A phenylalanine set among methionine, histidine and a second aromatic ring marked the site studied here, a hydrophobic patch with a polar rim on a bacterial PIN domain ribonuclease of the VapC toxin family. Its partner was a helical minibinder of 85 residues. All structures and binding effects described here were computed, not measured.

Target sequence: MKRYMLDTDMCSFIIKEHPQRVRQRFQTLAMEQLCVSVVTYAELIYGVERSSSRRVNRPVIEDFVRHLDVMDWDAGAADQYGVIRTELEAAGTLIGAMDMMIAAHAKSIKAVLVTNNQKHFTKVKGLKIDNWT

Starting binder: MSKEEKKIAKEIAEIFRGLTRDMASLIEEGDYKAAKKLKKEINKLFDIAIENALNEEHRKSLKRQKKNANRKYDFDMFLQKLFEQ

Folding the sequences together gives this model.
């Protein structure tokens, strides 16, 4: 059964824009198929805490995330990160540190990374990417 | 688990997935009373299936399936309300 890891931008898009195509995708998936990295959760919390509307936005973020599997970033993710960073440095195509951590996480659990900002992630060798927008 | 037991367990799992999809459809249609009633019936059916599980591996799988079906209900209800704003 295929697993999908939502990145930070996709989660933000879902919460703010309410995209019907993503809703239709969720309807066909089992809960075991949906996850986020704890790195994504950290980025979502940062976005809320810097916001002037944090008292309103934080419960929504927490409610959204608590329905999903929040995956701990473990030694397996760390192993993939070292490989990814080395490959991207050698190719001269480094991407953001948090993006490398999320990509490493998705690869380590053999998940499809779901993002609406795939430009950076297509540089990561062997990463399966999907865009539900 | 034997080949026959795996087939039976798969068939049981497909029944519950079908019921969970029916529940999601009721939520999308806004029939929250019917969705909540179906949720209660699904939980009763899960409890019967767990009591009569083929073996301990199947019992653990059914408990996990029940938990995830209830998570799906809660998620679909959350999405419905979020998207109606």
């Amino acid at each position: 059964m295929k697993r999908y890891m939502l990145d930070t931008d996709m989660c933000s898009f879902i919460i703010k824009e309410h995209p019907q195509r993503v809703r239709q995708r969720f309807q066909t998936l089992a809960m075991e198929q949906l996850c986020v990295s704890v790195v994504t959760y950290a980025e979502l919390i940062y976005g809320v805490e810097r916001s002037s509307s944090r008292r309103v936005n934080r419960p929504v973020i927490e409610d959204f995330v608590r329905h999903l599997d929040v995956m701990d970033w473990d030694a397996g993710a760390a192993d993939q990160y070292g490989v990814i960073r080395t490959e991207l440095e050698a190719a001269g195509t480094l991407i953001g540190a948090m993006d490398m951590m999320i990509a490493a996480h998705a690869k380590s659990i053999k998940a499809v990374l779901v993002t609406n900002n795939q430009k950076h992630f297509t540089k990561v060798k062997g990463l399966k990417i999907d865009n539900w927008t | 688990m034997s080949k026959e037991e795996k087939k039976i367990a798969k068939e049981i799992a497909e029944i519950f997935r079908g019921l969970t999809r029916d529940m999601a459809s009721l939520i999308e249609e806004g029939d929250y009373k019917a969705a909540k009633k179906l949720k209660k019936e699904i939980n009763k059916l899960f409890d019967i299936a767990i009591e009569n599980a083929l073996n301990e591996e199947h019992r653990k799988s059914l408990k996990r399936q029940k938990k995830n079906a209830n998570r799906k209900y809660d998620f679909d209800m959350f999405l419905q309300k979020l998207f109606e704003q």

At the outset, the binder's third helix laid Phe75, Phe78 and Leu79 across a surface formed largely by target Phe26, Met31, Phe64 and His67, while its first helix reached target Gln27. Every replacement was made in the binder, and each mutant was built from and compared with the incumbent, the best design up to that point.

The predicted effect of leucine in place of Arg71 on binding was detrimental. The arginine had packed against target Met31, hydrogen-bonded to the His67 backbone and formed a salt bridge with Asp69. Leucine kept only the Met31 contact, suggesting that a purely hydrophobic side chain suited this polar edge poorly.

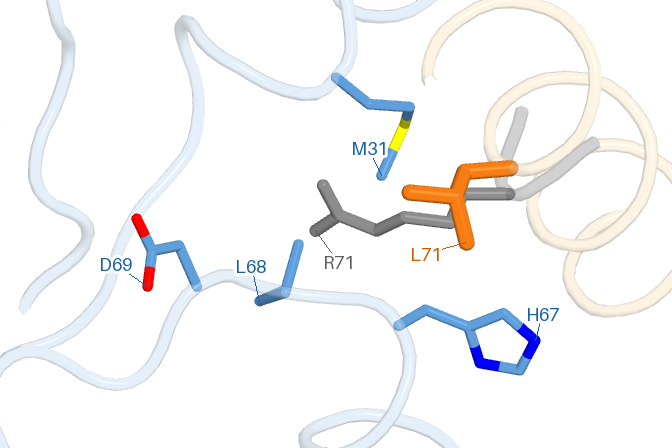
Leucine (orange) in place of binder Arg71 (gray), with target Met31, His67, Leu68 and Asp69 (blue). Throughout, dashed lines are the polar contacts of just the one model drawn; the text counts only contacts that most of the models share.

There was reason to expect that asparagine in place of Phe78, with tyrosine in place of Leu82, made binding far weaker. Phe78 had rested on target Asp63, Phe64 and His67, and Leu82 on target His18. The mutant could not be placed reliably on the target. Lost aromatic surface at 78 or added bulk at 82 might have been responsible.

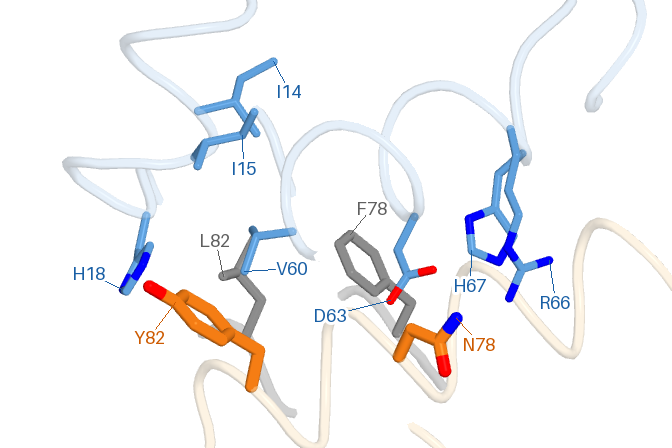
Asparagine and tyrosine in place of Phe78 and Leu82, overlaid on the incumbent's pose near target His18, Asp63 and His67.

If histidine stood in place of Phe75, the incumbent was predicted to be the better binder by far. The phenyl ring had nestled among target Phe26, Met31, Phe64, His67 and Leu68, and no dependable complex emerged without it. A smaller, polar ring presumably filled this hollow poorly and cost more to strip of water.

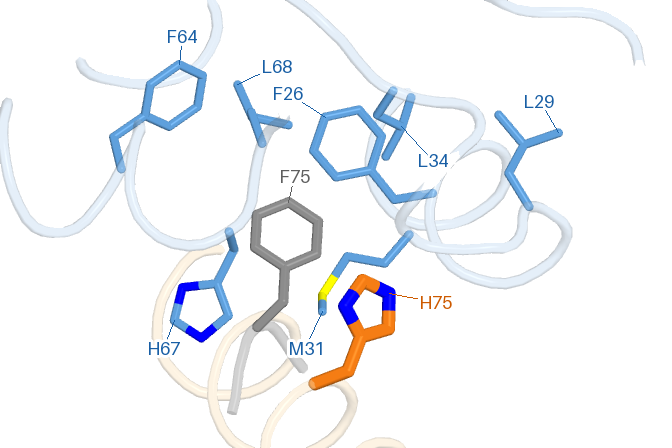
Histidine in place of Phe75, among target Phe26, Met31, Phe64 and His67.

For glutamine in place of Lys72 and arginine in place of Gln85, the computed verdict was strongly unfavorable for binding. Lys72 had lain against target Met31, whereas the terminal Gln85 only grazed target His18. Loss of lysine's long hydrocarbon stem was a plausible cause, but the mutant's position was uncertain and the replacements could not be separated.

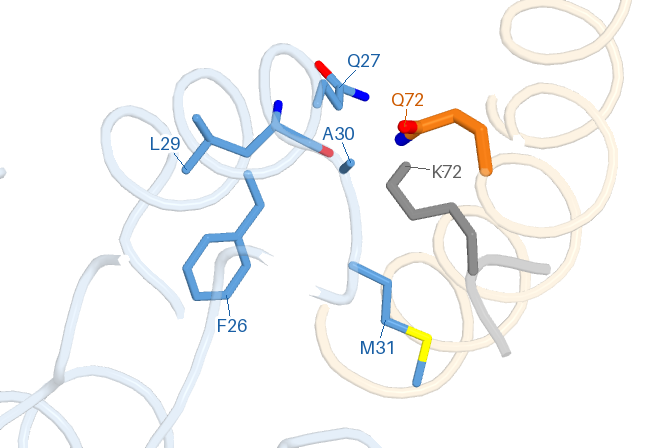
Glutamine in place of Lys72, near target Phe26, Gln27 and Met31.

The mutant with isoleucine in place of Phe78 and valine in place of Phe83 was expected to bind far less avidly than the incumbent. One ring had covered target Asp63, Phe64 and His67, the other target Ile14, His18, Pro19, Gln20 and Arg23. No convincing arrangement was found for the mutant, whose branched side chains may together have offered too little surface.

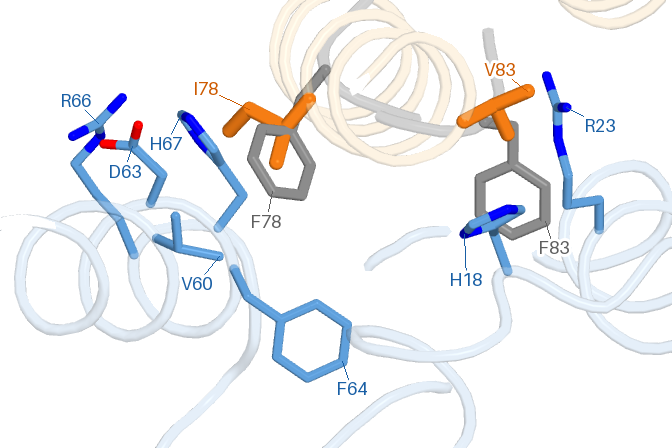
Isoleucine and valine in place of Phe78 and Phe83, near target His18, Arg23, Phe64 and His67.

Carrying alanine in place of Glu28 and aspartate in place of Lys72, the binder was severely impaired in predicted binding. Alanine could not reproduce the glutamate's hydrogen bond to target Gln27, and a short carboxylate seemed a poor substitute against target Met31. With the mutant's placement unresolved, both explanations remained inferences.

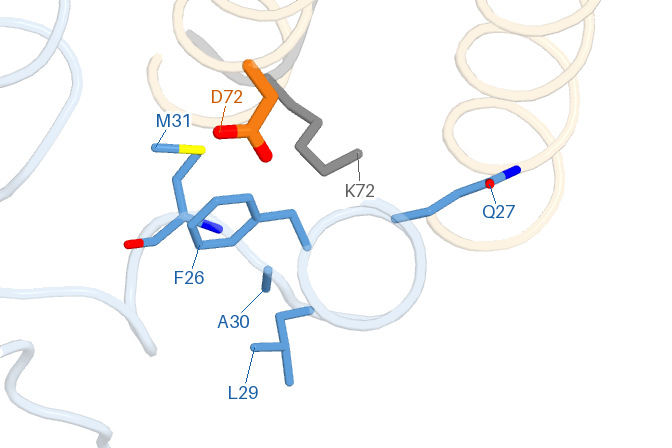
Aspartate in place of Lys72, overlaid on the incumbent's pose near target Gln27, Leu29 and Met31.

The modelled effect of tyrosine in place of Arg21 and phenylalanine in place of Asp76 on binding was favorable. Neither original residue had touched the target consistently. Tyr21, on the first helix, now leaned on target Gln27 and made a backbone hydrogen bond with it, while Phe76 covered target Phe26 and Gln27. Binder Glu28 switched to a salt bridge with target Arg23, and binder Ser25 took over bonding to Gln27. The added packing apparently outweighed hydrogen bonds lost by binder Gln80 and Leu82. Both replacements were carried forward.

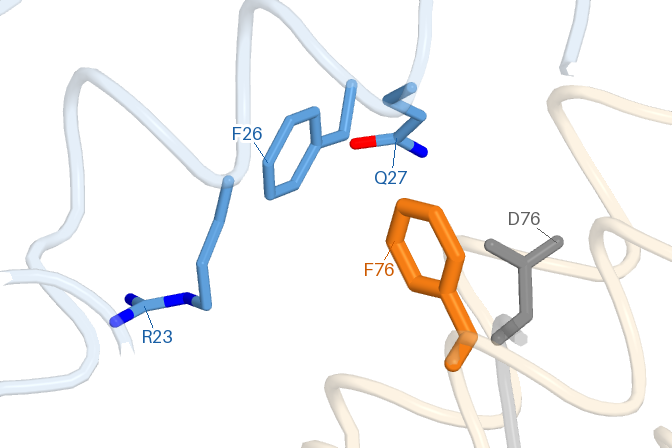
Phenylalanine in place of Asp76, beside target Arg23, Phe26 and Gln27.

Weaker binding was to be expected from aspartate in place of Glu28 together with leucine in place of Arg64. Asp28 preserved the salt bridge to target Arg23 and bonded to Gln27, but no longer packed against Arg23. Leu64 gave up the arginine's packing and salt bridge with target Glu32. Either loss could have contributed.

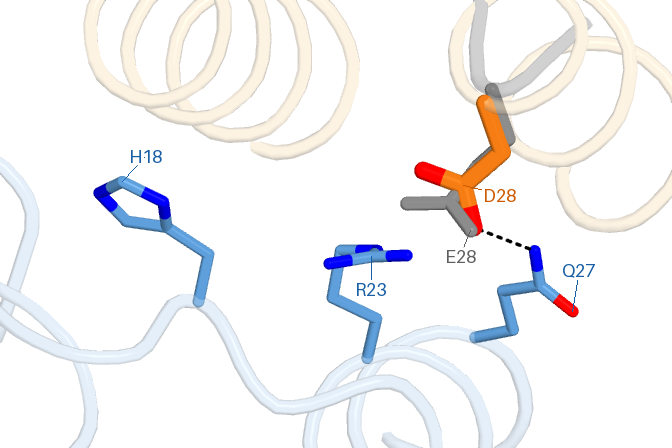
Aspartate in place of Glu28, near target His18, Arg23 and Gln27.

If isoleucine went in place of Tyr21 and glutamine in place of Lys72, the incumbent remained the better predicted binder. Ile21 scarcely reached target Gln27. In the incumbent, Lys72 had donated hydrogen bonds to the target backbone at Phe26, Gln27 and Leu29; glutamine missed Leu29, though it still touched Met31. Shorter reach at both positions probably loosened the fit.

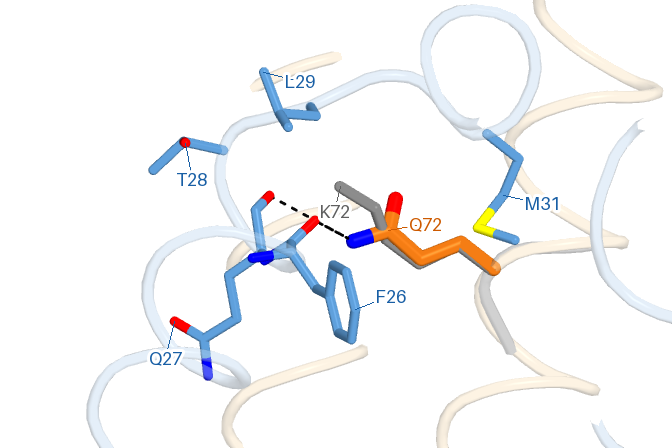
Glutamine in place of Lys72, beside target Phe26, Gln27, Leu29 and Met31.

For methionine in place of Lys72 and aspartate in place of Phe76, the computed verdict was about neutral for binding. Met72 traded backbone hydrogen bonds for packing against target Phe26, and kept Met31. Asp76 traded aromatic packing for a salt bridge to target Arg23 and a hydrogen bond to Gln27. These opposite exchanges may have balanced, and the incumbent was retained.

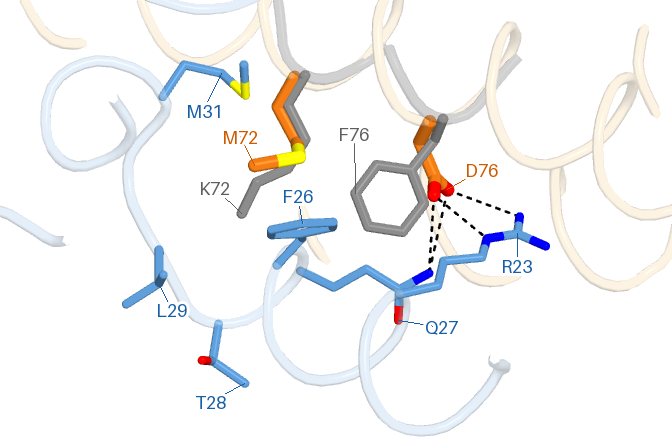
Methionine and aspartate in place of Lys72 and Phe76, near target Arg23, Phe26, Gln27 and Met31.

The mutant with glutamate in place of Phe76 and asparagine in place of Phe83 was predicted to bind much less avidly than the incumbent. Glu76 left target Phe26 and Gln27 to pair with Arg23, which lost its salt bridge to binder Glu28. Asn83 merely brushed target His18, where the ring had packed. The binder seemed to have surrendered nonpolar contact only to swap one ion pair for another.

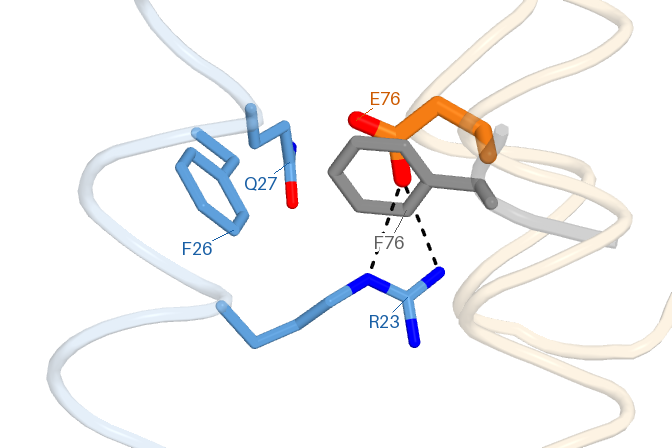
Glutamate in place of Phe76, beside target Arg23, Phe26 and Gln27.

Carrying histidine in place of Tyr21 and leucine in place of Arg71, the binder was impaired in modelled binding. His21 still packed against and hydrogen-bonded to target Gln27. Leu71 again lacked the polar links to target His67 and Asp69, and binder Asn68 let go of target Glu32. Having been detrimental alone, the leucine was the likelier cause.

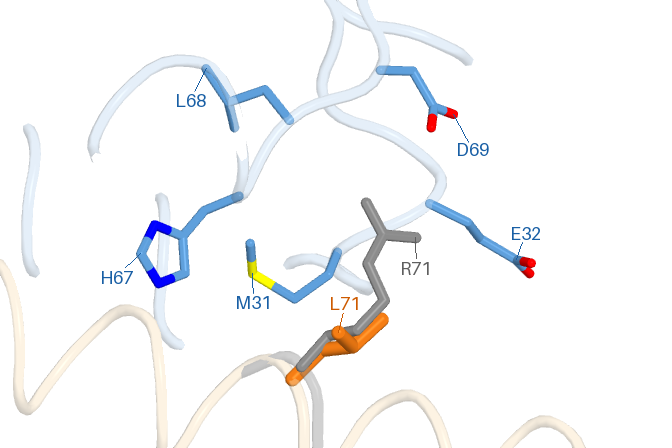
Leucine in place of Arg71, near target Met31, Glu32, His67 and Asp69.

The predicted effect of tyrosine in place of Ala24 and aspartate in place of Phe75 on binding was severely detrimental. Ala24 had sat against target Gln27, perhaps leaving little room for a ring, and aspartate would have brought a charge into the hydrophobic hollow that Phe75 filled. No trustworthy structure was obtained to distinguish these possibilities.

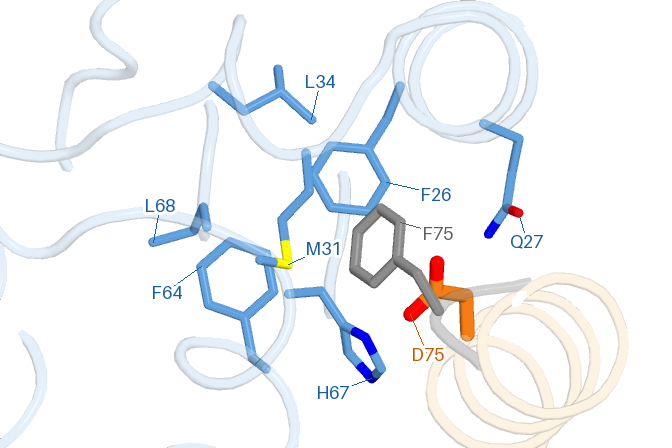
Aspartate in place of Phe75, among target Phe26, Met31, Phe64 and Leu68.

There were grounds to expect much weaker binding with glutamine in place of both Ala24 and Leu79. The alanine had touched target Gln27, and the leucine target His18, Phe26 and Phe64. The mutant found no well-defined position, possibly because an amide was too bulky at 24 or too polar among the rings around 79.

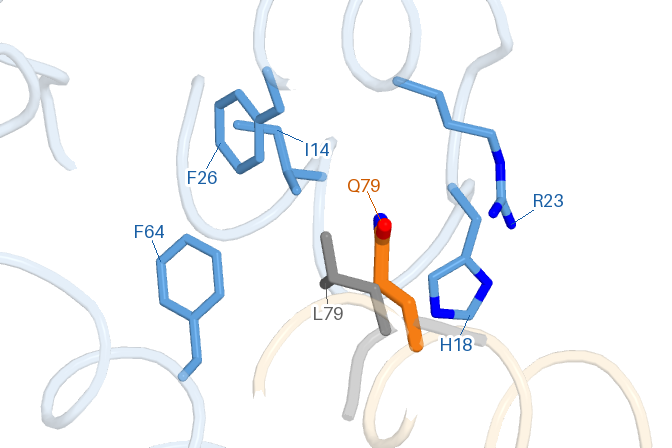
Glutamine in place of Leu79, near target His18, Phe26 and Phe64.

If glutamate stood in place of Lys10 and methionine in place of Glu28, the incumbent was predicted to be outperformed as a binder. Position 10 made no lasting target contact before or after. Met28 gave up the salt bridge to target Arg23 but lay along both Arg23 and Gln27, and binder Gln80 regained its hydrogen bond to Arg23. Methionine's packing was the more direct explanation, although it was not tested alone. Both replacements were kept.

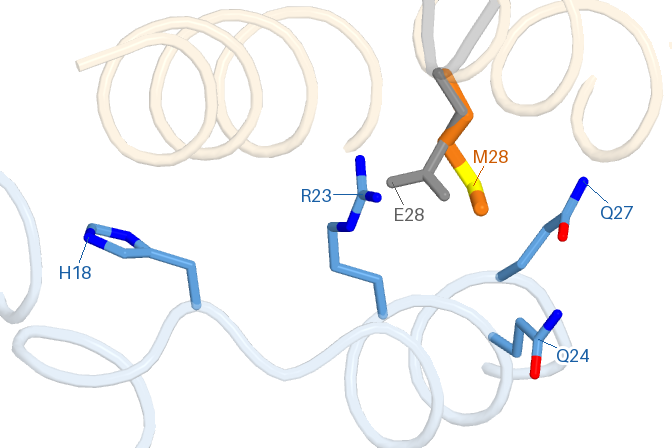
Methionine in place of Glu28, beside target Arg23, Gln24 and Gln27.

For alanine in place of Tyr21 and leucine in place of Phe75, the computed result was highly unfavorable for binding. Ala21 retained both the backbone hydrogen bond and the packing with target Gln27. Leu75 still met target Phe26, Met31 and His67 but fell short of Phe64 and Leu68, suggesting that the hollow required size and shape as well as hydrophobicity. Removing the tyrosine ring may also have mattered.

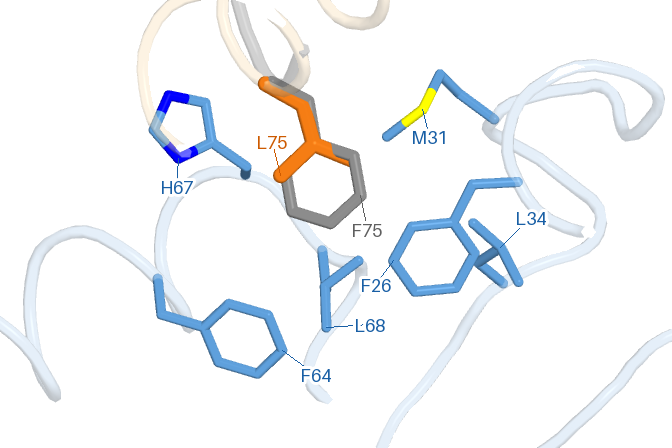
Leucine in place of Phe75, among target Phe26, Met31, Phe64, His67 and Leu68.

The mutant with glutamate in place of Arg71 and alanine in place of Phe83 was expected to bind about as well as the incumbent. Ala83 maintained contact with target His18. Glu71 kept target Met31 but lost His67 and Asp69, and binder Arg64 parted from target Glu32. The contacts did not explain why these losses were tolerated. Neither replacement was adopted.

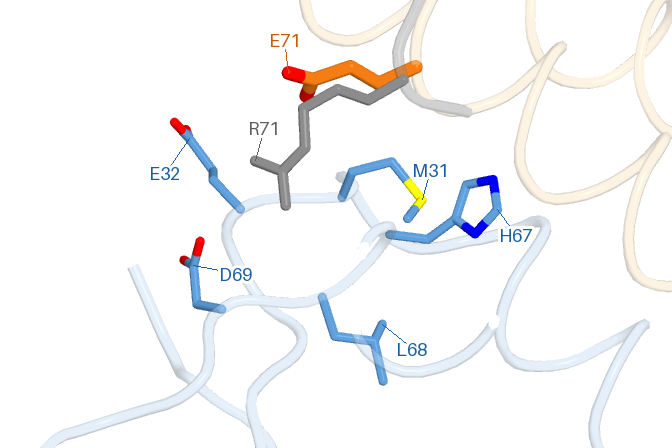
Glutamate in place of Arg71, near target Met31, Glu32, His67 and Asp69.

Carrying tyrosine in place of Phe75 and tryptophan in place of Phe76, the binder was greatly impaired in predicted binding. Both phenylalanines had pressed against target Phe26, and their larger successors yielded no reliable complex. A buried hydroxyl at 75 or an oversized indole at 76 could have spoiled the fit.

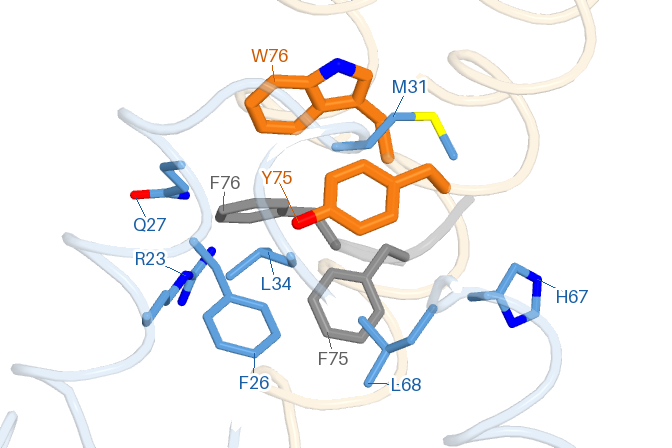
Tyrosine and tryptophan in place of Phe75 and Phe76, near target Phe26, Gln27, Met31 and His67.

The computed effect of valine in place of Phe83 on binding was favorable. In the incumbent the ring had touched only target His18, whereas valine met both His18 and Arg23. Binder Phe76 also gained contact with Arg23, while binder Gln80 lost its hydrogen bond there. The compact side chain apparently allowed closer packing, and it was retained. This also cast suspicion on Ile78 in the earlier mutant containing Val83, although the background differed.

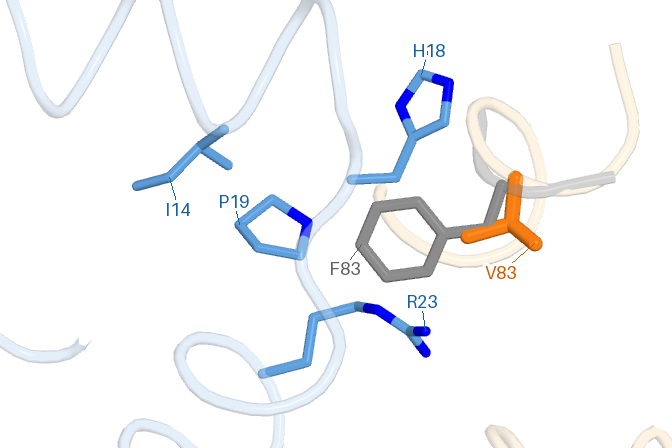
Valine in place of Phe83, near target Ile14, His18, Pro19 and Arg23.

That mutant was the best design overall, differing from the start by Glu10, Tyr21, Met28, Phe76 and Val83. It was predicted to bind far better than the starting binder, through a confidently modelled interface.

Final binder: MSKEEKKIAEEIAEIFRGLTYDMASLIMEGDYKAAKKLKKEINKLFDIAIENALNEEHRKSLKRQKKNANRKYDFFMFLQKLVEQ

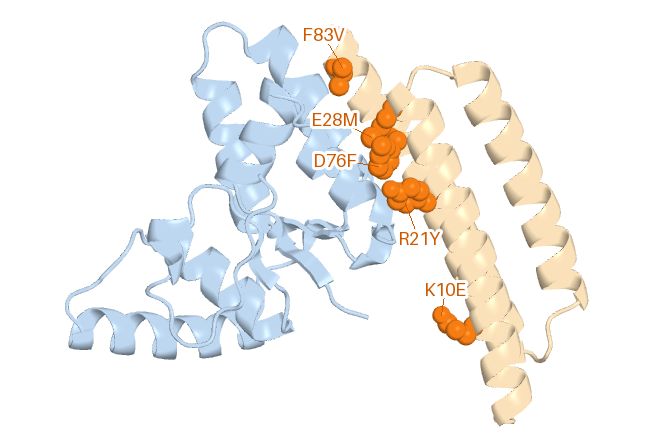
The final complex, with the target pale blue, the binder pale orange and side chains that differ from the start as orange spheres.

The predictions favored a binder whose third helix presented a closely fitted hydrophobic face, with phenylalanine at 75 in the hollow between target Phe26, Met31 and Phe64, flanked by phenylalanine at 78 and leucine at 79. Every mutant that altered one of these fared far worse, although only position 75 was tested alone. Polar or smaller residues on this face, and probably even an added hydroxyl at 75, were best avoided.

Around target Arg23 and Gln27, the predictions favored packing from binder Tyr21, Met28 and Phe76, with a small residue at 24, while compact valine suited position 83 beside target His18. Position 72 appeared to need a long, unbranched side chain against target Met31: lysine served, as did methionine when paired with Asp76, but mutants with glutamine or aspartate at 72 lost ground. At the acidic rim, the preferred design set binder Arg64 and Asn68 against target Glu32, and binder Arg71 against target Asp69. Leucine at 71 was disfavored, yet glutamate was tolerated alongside Ala83, so the predictions supported a polar side chain there more firmly than any particular salt bridge.